Shaping a minibinder against Ureaplasma glutathione peroxidase

The surface this binder covers on Ureaplasma glutathione peroxidase is made mostly of loops, which display a methionine and several aromatic rings among polar side chains.

Target sequence: MERLNMKLSDYPVLDIDKKLFNWSKVKNKLVLIVNVASKCGYAKQYEQLEYLYKKYKNKGFIIVAFPCRQFMFQEFDDNNKIKEFCSTKYNVTFPIMDLTNVVGSNISPLYKQLITEYPWSPKAKAVKWNFEKFFVKNDEIIGRFESKCEPNDLEEFIKNNL

The starting design, a helical minibinder of 75 residues: GVEDFYREVDSHTSDPEIRRLYRELLTLLVELYFPDGNENDEEGQEQLRGAVQQALEQTDEQSEENIAIFRYILQ

This is the structural model for those sequences.
């Protein structure tokens, strides 16, 4: 049994327009799953995420971003405001999902699977802040990086796992 | 230092119940941003400063929710 199992299509999610996201778009790709927040001090990471996405999207890389308000309410409560912020300030072109809970008793099933399969340690599983990074390839979680890890510092990891 | 943030929280209100609420949140944020105890870390202090400013602008209900989230994470 794989400890790191992550078949994404088992976890239905809605995109920012509240339409069912088509996981076939990520098939055979390296997938970066990241929880995001527009008002976070780390929101500047959007710029680096978009740079990496544009550079590697045609080589089998995709980013799927999950807006979350759970860490100090640092995200808008309106998907239209999130969408406008991401497009106008950072020109984001990668998929952005519906507002999502990533921690606590109402955690999304997708995030529950991520943290269960790839904890920080046996006793520390939870997403702890905005902009945590999970990498998924071939139905396996292959990496997890903390919020302060700058996306550009992950470029070699991305290149080596395309 | 971190003591300055506790002083700022205390000076924001005279209500002892609200002071206790903000002190609890601040203590959880300190544990989150300084997990190895190095409170001189510049990035941690910058994150804490931003979080404190936001906390003082939020409702008591939002502060209670923040506390519940961070307690969950740090257990």
């Amino acid at each position: 049994m794989e400890r790191l199992n992550m078949k994404l299509s088992d976890y239905p999610v809605l995109d920012i327009d509240k339409k069912l996201f088509n996981w076939s778009k990520v098939k055979n790709k390296l997938v970066l799953i990241v929880n995001v927040a527009s008002k976070c001090g780390y929101a500047k990471q959007y710029e680096q995420l978009e740079y990496l996405y544009k550079k590697y999207k045609n080589k089998g890389f995709i980013i799927v971003a999950f807006p979350c308000r759970q860490f100090m309410f640092q995200e808008f409560d309106d998907n239209n405001k999130i969408k406008e912020f991401c497009s106008t300030k950072y020109n984001v072109t990668f998929p952005i999902m519906d507002l999502t809970n990533v921690v606590g008793s109402n955690i999304s099933p997708l995030y529950k699977q991520l943290i269960t399969e790839y904890p920080w340690s046996p006793k520390a599983k939870a997403v702890k802040w905005n902009f945590e990074k999970f990498f998924v390839k071939n139905d396996e979680i292959i990496g997890r990086f903390e919020s302060k890890c700058e996306p550009n510092d992950l470029e070699e990891f991305i290149k080596n796992n395309l | 230092g971190v003591e300055d943030f506790y002083r700022e929280v205390d000076s924001h209100t005279s209500d002892p119940e609200i002071r206790r609420l903000y002190r609890e949140l601040l203590t959880l944020l300190v544990e989150l941003y300084f997990p190895d105890g190095n409170e001189n870390d510049e990035e941690g202090q910058e994150q804490l400063r931003g979080a404190v400013q936001q906390a003082l602008e939020q409702t008591d209900e939002q502060s209670e929710e923040n506390i519940a989230i961070f307690r969950y994470i740090l257990q």

Every structure and every shift in binding here comes from computation, not experiment. Each round makes replacements in the incumbent, the best design so far.

Problem 1. In helix 4, binder E65 rests on target F73, and binder I73 on target F71, V103 and K128. Do E65→M and I73→E undermine what the incumbent does well?

Solution. Yes, predicted binding is far worse, and no reliable pose emerges. A charge in the largely nonpolar setting of position 73 is a plausible cause, though the two replacements cannot be separated.

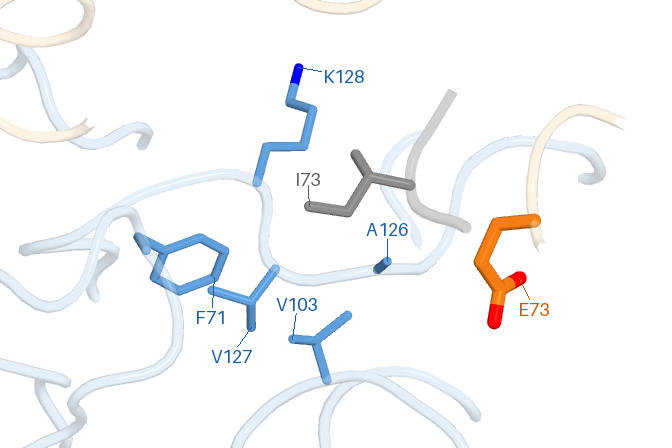
I73→E beside target F71, V103 and K128, with the old side chain gray, the new one orange and target residues blue. Each close-up shows one of several predicted models, with close polar atoms joined by dashes; a bond that most other predictions lack is treated as absent in the text.

Problem 2. Binder F70 lies against target F71, M72 and W129, and binder I73 shares target F71. How does a variant with F70→E and I73→W fare against the incumbent?

Solution. It is predicted to fare far worse, and its placement is uncertain. Glutamate probably suits the hydrophobic cluster poorly, and tryptophan may be too bulky.

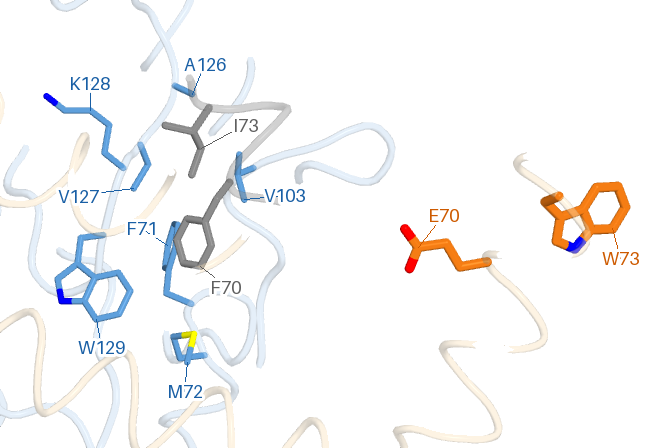
F70→E and I73→W with target F71, M72, K128 and W129.

Problem 3. Binder N66, in helix 4, touches target M72 and F73, while binder I73 meets target F71, V103 and K128. Will the target be held less tightly after N66→S and I73→D?

Solution. Yes, far less tightly in the prediction, with no dependable pose. Serine may fall short of the loop, and aspartate would be costly to bury.

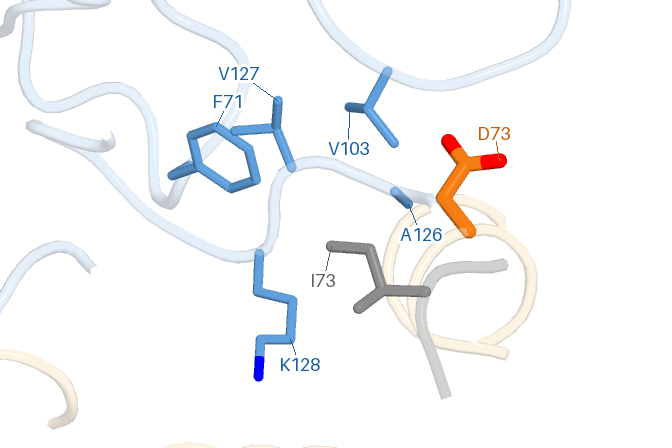
I73→D near target F71, V103 and K128.

Problem 4. Binder Q62 and N66, a turn apart in helix 4, both touch target F73, and the asparagine also meets target M72. Tighter or looser binding after Q62→E and N66→A?

Solution. Much looser, as computed. No clear arrangement is found, perhaps because alanine gives up contact while glutamate brings a charge beside an aromatic ring.

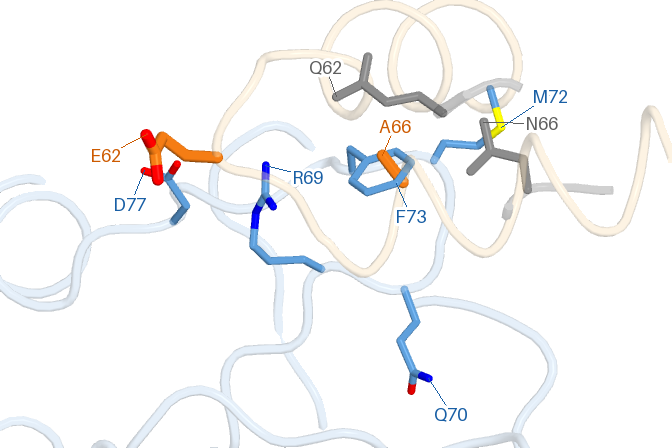
Q62→E and N66→A with target Q70, M72 and F73.

Problem 5. Binder G1, at the chain's tip, has no lasting target contact, whereas binder N66 sits against target M72 and F73. Do G1→N and N66→Q undermine the incumbent?

Solution. Yes, modelled binding suffers badly, and the pose becomes doubtful. Position 1 lies outside the interface, so suspicion falls on glutamine, which carries the same amide one carbon farther out.

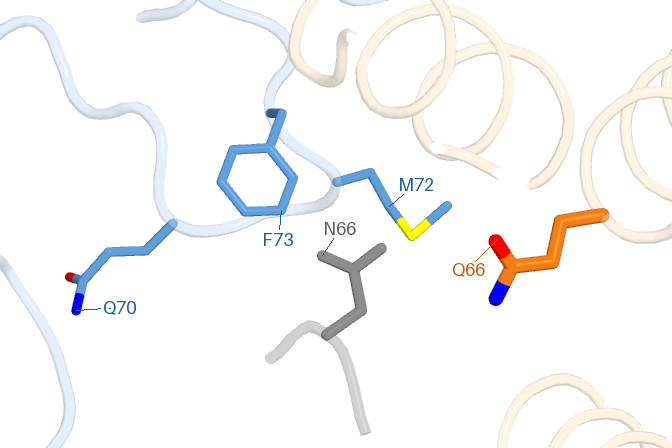
N66→Q beside target Q70, M72 and F73.

Problem 6. Binder Y33, in helix 2, leans on target W129, and binder Q62 on target F73. How does the design fare with Y33→N and Q62→N?

Solution. Far worse, by prediction, with no trustworthy pose. Both side chains shorten, and losing the ring plausibly leaves the target's tryptophan poorly covered.

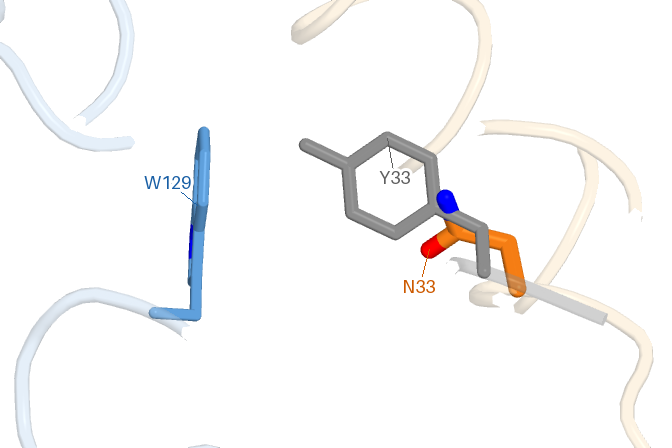
Y33→N next to target W129.

Problem 7. Binder E43, in helix 3, hydrogen-bonds to target Y42, and binder Q58, in a loop, to the backbone of target M72. Will the target be bound less tightly after E43→D and Q58→M?

Solution. No, it is predicted to be bound far more tightly, and this variant becomes the incumbent. D43 keeps the hydrogen bond and also packs against target Y42, while M58 lies on target M72 and F73. Elsewhere, binder E46 gains a salt bridge to target K44, binder Q54 meets target F73, and binder N66 bonds to the backbone of target M72. Added nonpolar contact and a closer fit may both contribute.

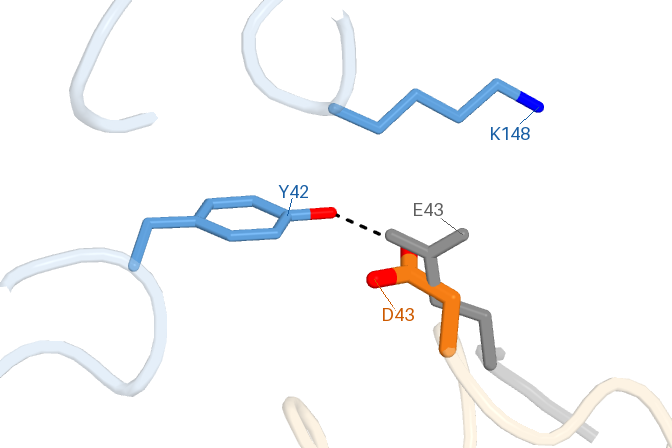
E43→D with target Y42 and K148.

Problem 8. In helix 3, binder Q47 contacts target G41 and Y42, and binder A55 grazes target M72. Tighter or looser after Q47→R and A55→V?

Solution. Much looser, in the model. V55 packs against target M72, and binder Q54 and E65 gain contacts, but R47 keeps only target Y42. Binder D43 loses that tyrosine, and the salt bridge disappears. The larger side chains may displace helix 3.

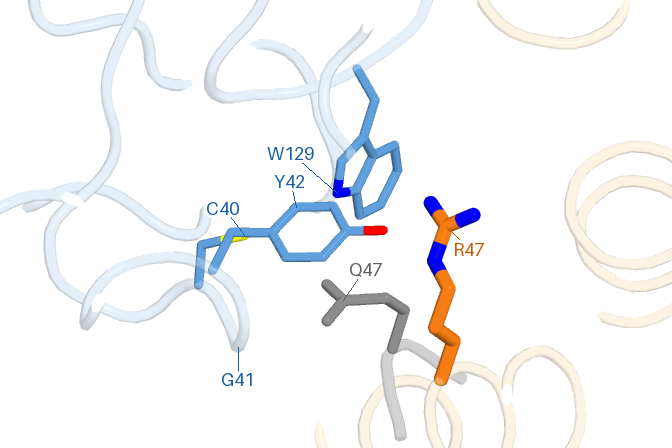
Q47→R near target G41, Y42 and W129.

Problem 9. In helix 4, binder I69 rests on target Q70, and binder I73 on target V103 and K128. Do I69→V and I73→L undermine the incumbent's fit?

Solution. Yes, computed binding is far poorer. V69 only brushes target Q70 and V103, L73 retains just target K128, and binder N66 loses a hydrogen bond to the backbone of target Q70. Shape appears to matter even when hydrophobic character is preserved.

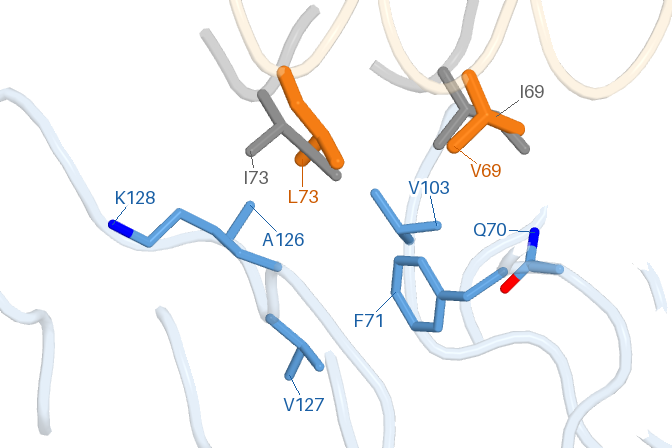
I69→V and I73→L with target Q70, V103 and K128.

Problem 10. Binder Q54, in helix 3, bonds to the backbone of target F73 and touches target Q74. Binder N66 bonds to the backbone of target Q70 and M72. How does a variant with Q54→M and N66→Q fare?

Solution. Its predicted binding is far worse, and its pose is unresolved. Methionine cannot supply the amide's hydrogen bond, and glutamine probably overshoots the backbone groups that asparagine reaches.

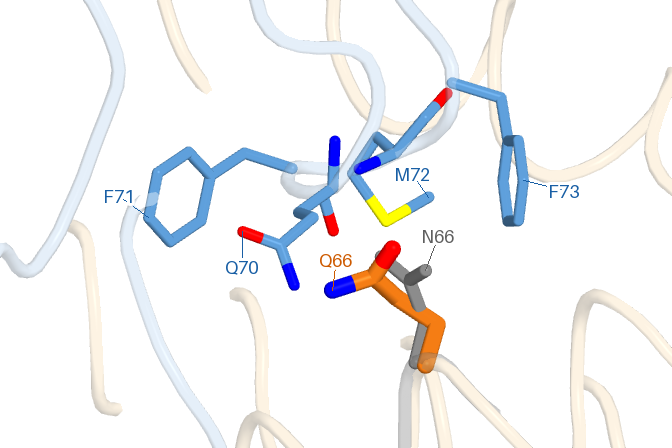
N66→Q against target Q70, F71, M72 and F73.

Problem 11. Binder A55 just reaches target M72, and binder N66 holds the backbone of the same loop. Will the grip weaken after A55→L and N66→Q?

Solution. Yes, it is expected to weaken greatly, and no convincing pose remains. N66→Q has now fared badly with three different partners, which points to the glutamine, although leucine may add crowding.

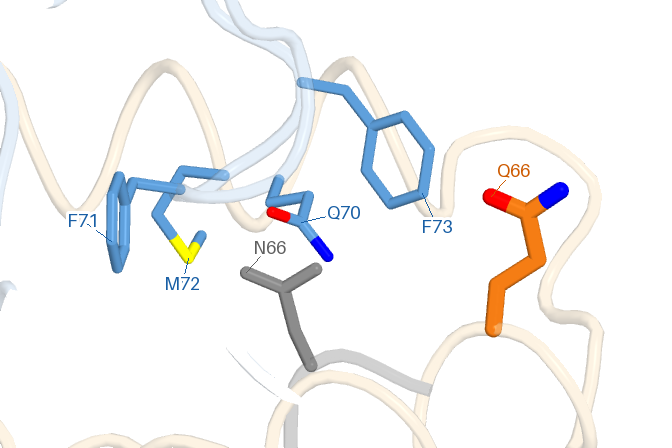
N66→Q with the target loop from Q70 to F73.

Problem 12. Binder D43 bonds to and packs against target Y42, while binder Y72, in helix 4, covers target V103. Tighter or looser after D43→W and Y72→Q?

Solution. Far looser, by prediction. W43 touches target Y42 without the hydrogen bond, and Q72 merely skims target G104. Binder L29 gains target W129, but the salt bridge goes, binder Q47 leaves target Y42, and binder A51 leaves target M72. Both edges of the interface seem to be disturbed.

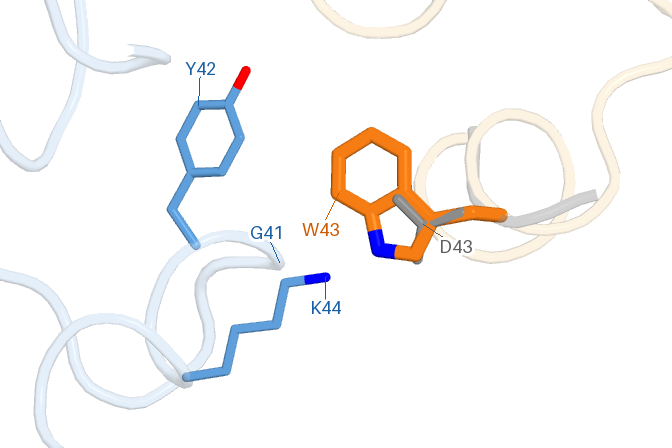
D43→W beside target G41, Y42 and K44.

Problem 13. Binder L25, in helix 2, touches target M72, and binder F70 meets target F71, M72 and W129. Do L25→F and F70→K undermine the incumbent?

Solution. Yes, severely in the prediction, which cannot place the binder reliably. Lysine, like glutamate earlier, probably puts a charge where nonpolar surface is needed, and F25 may crowd the target's methionine.

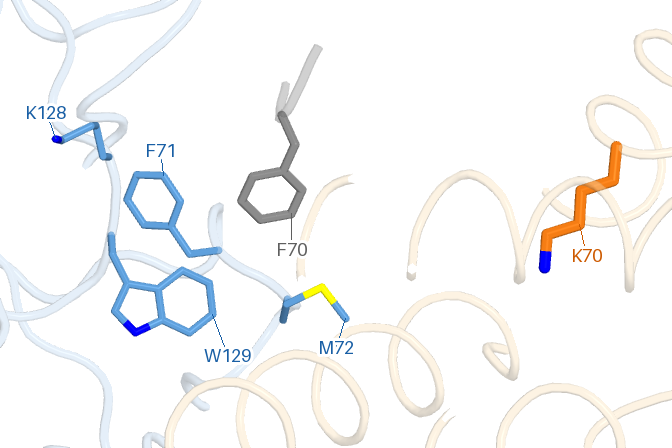
F70→K among target F71, M72, K128 and W129.

Problem 14. In helix 3, binder G50 lightly touches target Q74, and binder Q54 engages target F73 and Q74. How does the design fare with G50→T and Q54→V?

Solution. Far worse, as modelled, with no settled pose. Both new side chains branch close to the backbone, which could strain the helix or obstruct the target loop.

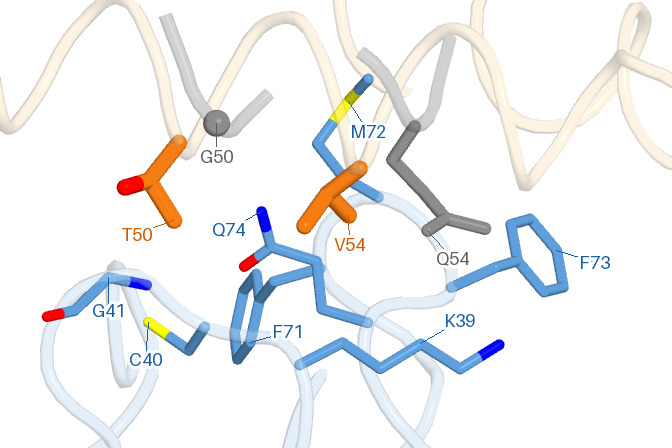
G50→T and Q54→V near target M72, F73 and Q74.

Problem 15. Binder Q54 bonds to the backbone of target F73, and binder I73 contacts target V103 and K128. Will the target be bound less tightly after Q54→A and I73→V?

Solution. No, more tightly by prediction, and both replacements pass into the incumbent. A54 grazes target M72 and Q74, and V73 sits on target A126 and K128. Binder I69 gains target F71, while binder N66 loses target F73. Smaller side chains may let the helices settle better, despite the lost hydrogen bond.

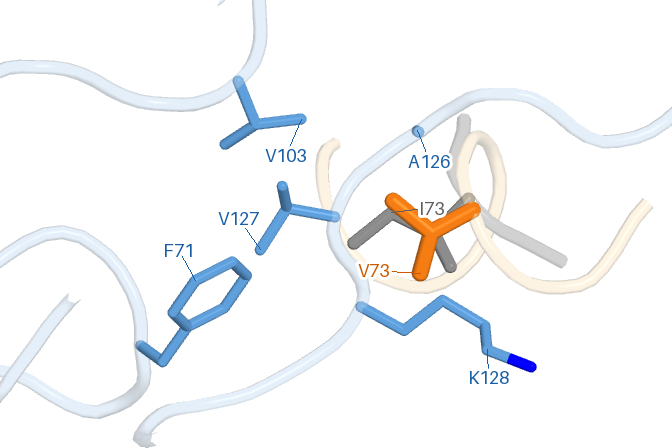
I73→V with target V103, A126 and K128.

Problem 16. Binder Q47 rests on target G41 and Y42, and binder N66 still bonds to the backbone of target Q70 and M72. Tighter or looser after Q47→E and N66→Y?

Solution. Much looser, as computed, and the pose is uncertain. Tyrosine is unlikely to fit where a small amide holds the backbone, and the effect of the added charge cannot be separated out.

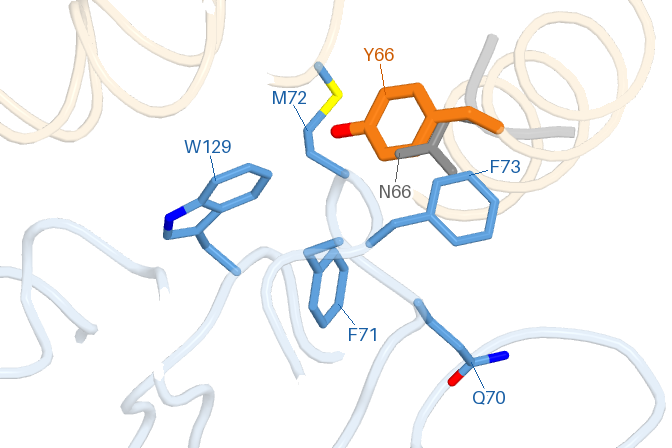
N66→Y beside target Q70, F71, M72 and F73.

Problem 17. Binder A55 skims target M72, and binder V73 meets target A126 and K128. Do A55→M and V73→I undermine the incumbent?

Solution. Yes, predicted binding falls sharply, leaving no credible pose. Earlier incumbents accommodate isoleucine, so crowding by M55 is the likelier cause, in keeping with the valine and leucine variants at position 55.

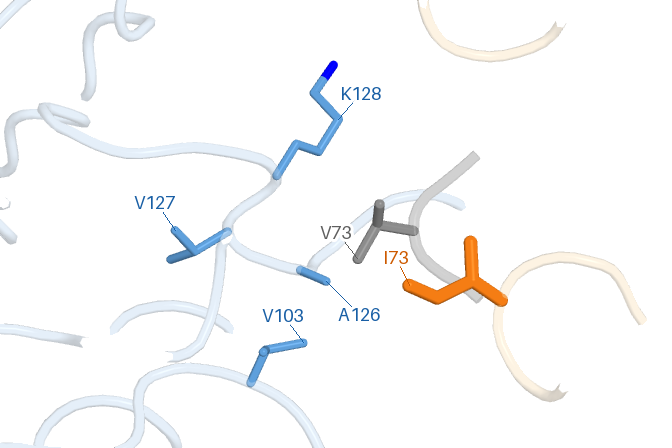
V73→I near target V103, A126 and K128.

Problem 18. In helix 2, binder Y22 makes no consistent target contact, and binder Y33 lies on target W129. How does a variant with Y22→R and Y33→F fare?

Solution. It fares better in the prediction and becomes the incumbent. F33 keeps target W129, R22 stays out of steady contact, and binder A54 now packs against target M72. A less polar ring may suit the tryptophan, but the contacts do not show which replacement helps.

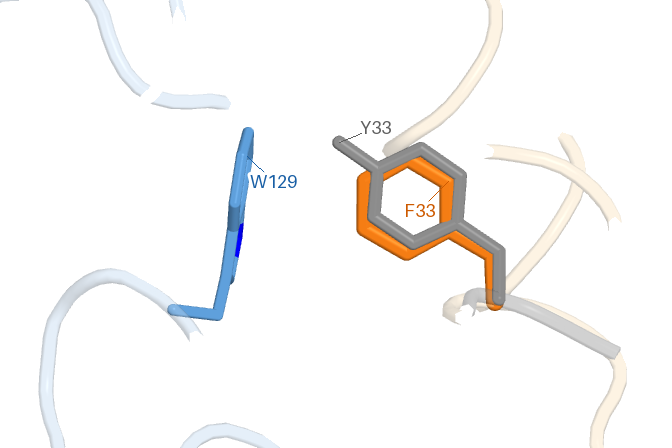
Y33→F against target W129.

Problem 19. Binder F33 covers target W129, and binder E46, in helix 3, now only brushes target K44. Will the target be held less tightly after F33→M and E46→T?

Solution. No, about equally tightly as modelled, so the incumbent stays. M33 still covers the tryptophan, T46 has no lasting contact, and binder Q47 gains a hydrogen bond to target W129. Apparently neither a ring at 33 nor a charge at 46 is essential.

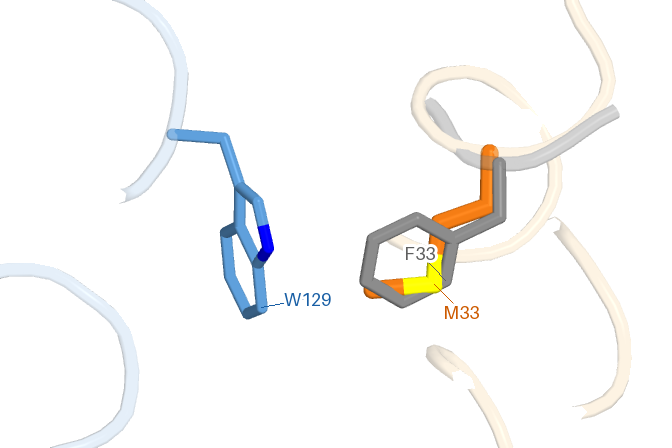
F33→M against target W129.

The best design overall comes from round 18. It carries Y22→R, Y33→F, E43→D, Q54→A, Q58→M and I73→V, and its predicted binding is far better than the starting design's, with a confidently modelled interface.

Final sequence: GVEDFYREVDSHTSDPEIRRLRRELLTLLVELFFPDGNENDEDGQEQLRGAVQAALEMTDEQSEENIAIFRYVLQ

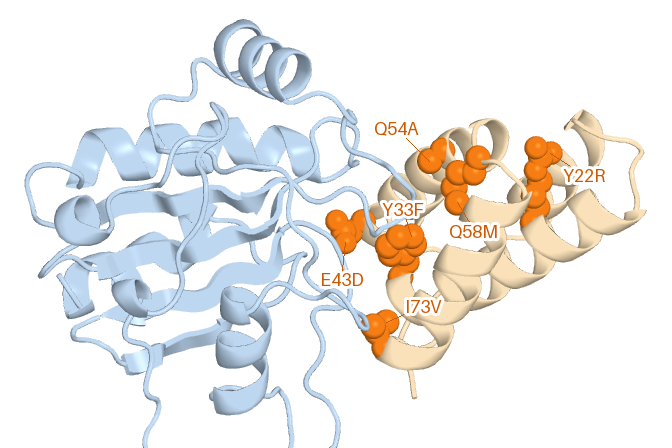
The whole final complex, with the target pale blue, the binder pale orange and side chains that differ from the start as orange spheres.

The predictions favor a nonpolar cradle for target F71, M72 and W129, although paired replacements make each single preference an inference. Binder L25, L29, A51, A54 and M58 surround target M72, binder L32 and F33 cover target W129, and binder F70 spans all three. Methionine also appears acceptable at 33. Along helix 4, binder Q62 meets target F73, binder I69 and Y72 cover target V103, and a compact valine at 73 reaches target A126 and K128.

Among polar contacts, the predictions favor asparagine at binder position 66, bonded to the backbone of target Q70 and M72, with aspartate at 43 and glutamine at 47 against target Y42. They disfavor designs that replace binder N66, put a charge at 70 or 73, enlarge A55, or bring branched side chains to 50 and 54 together.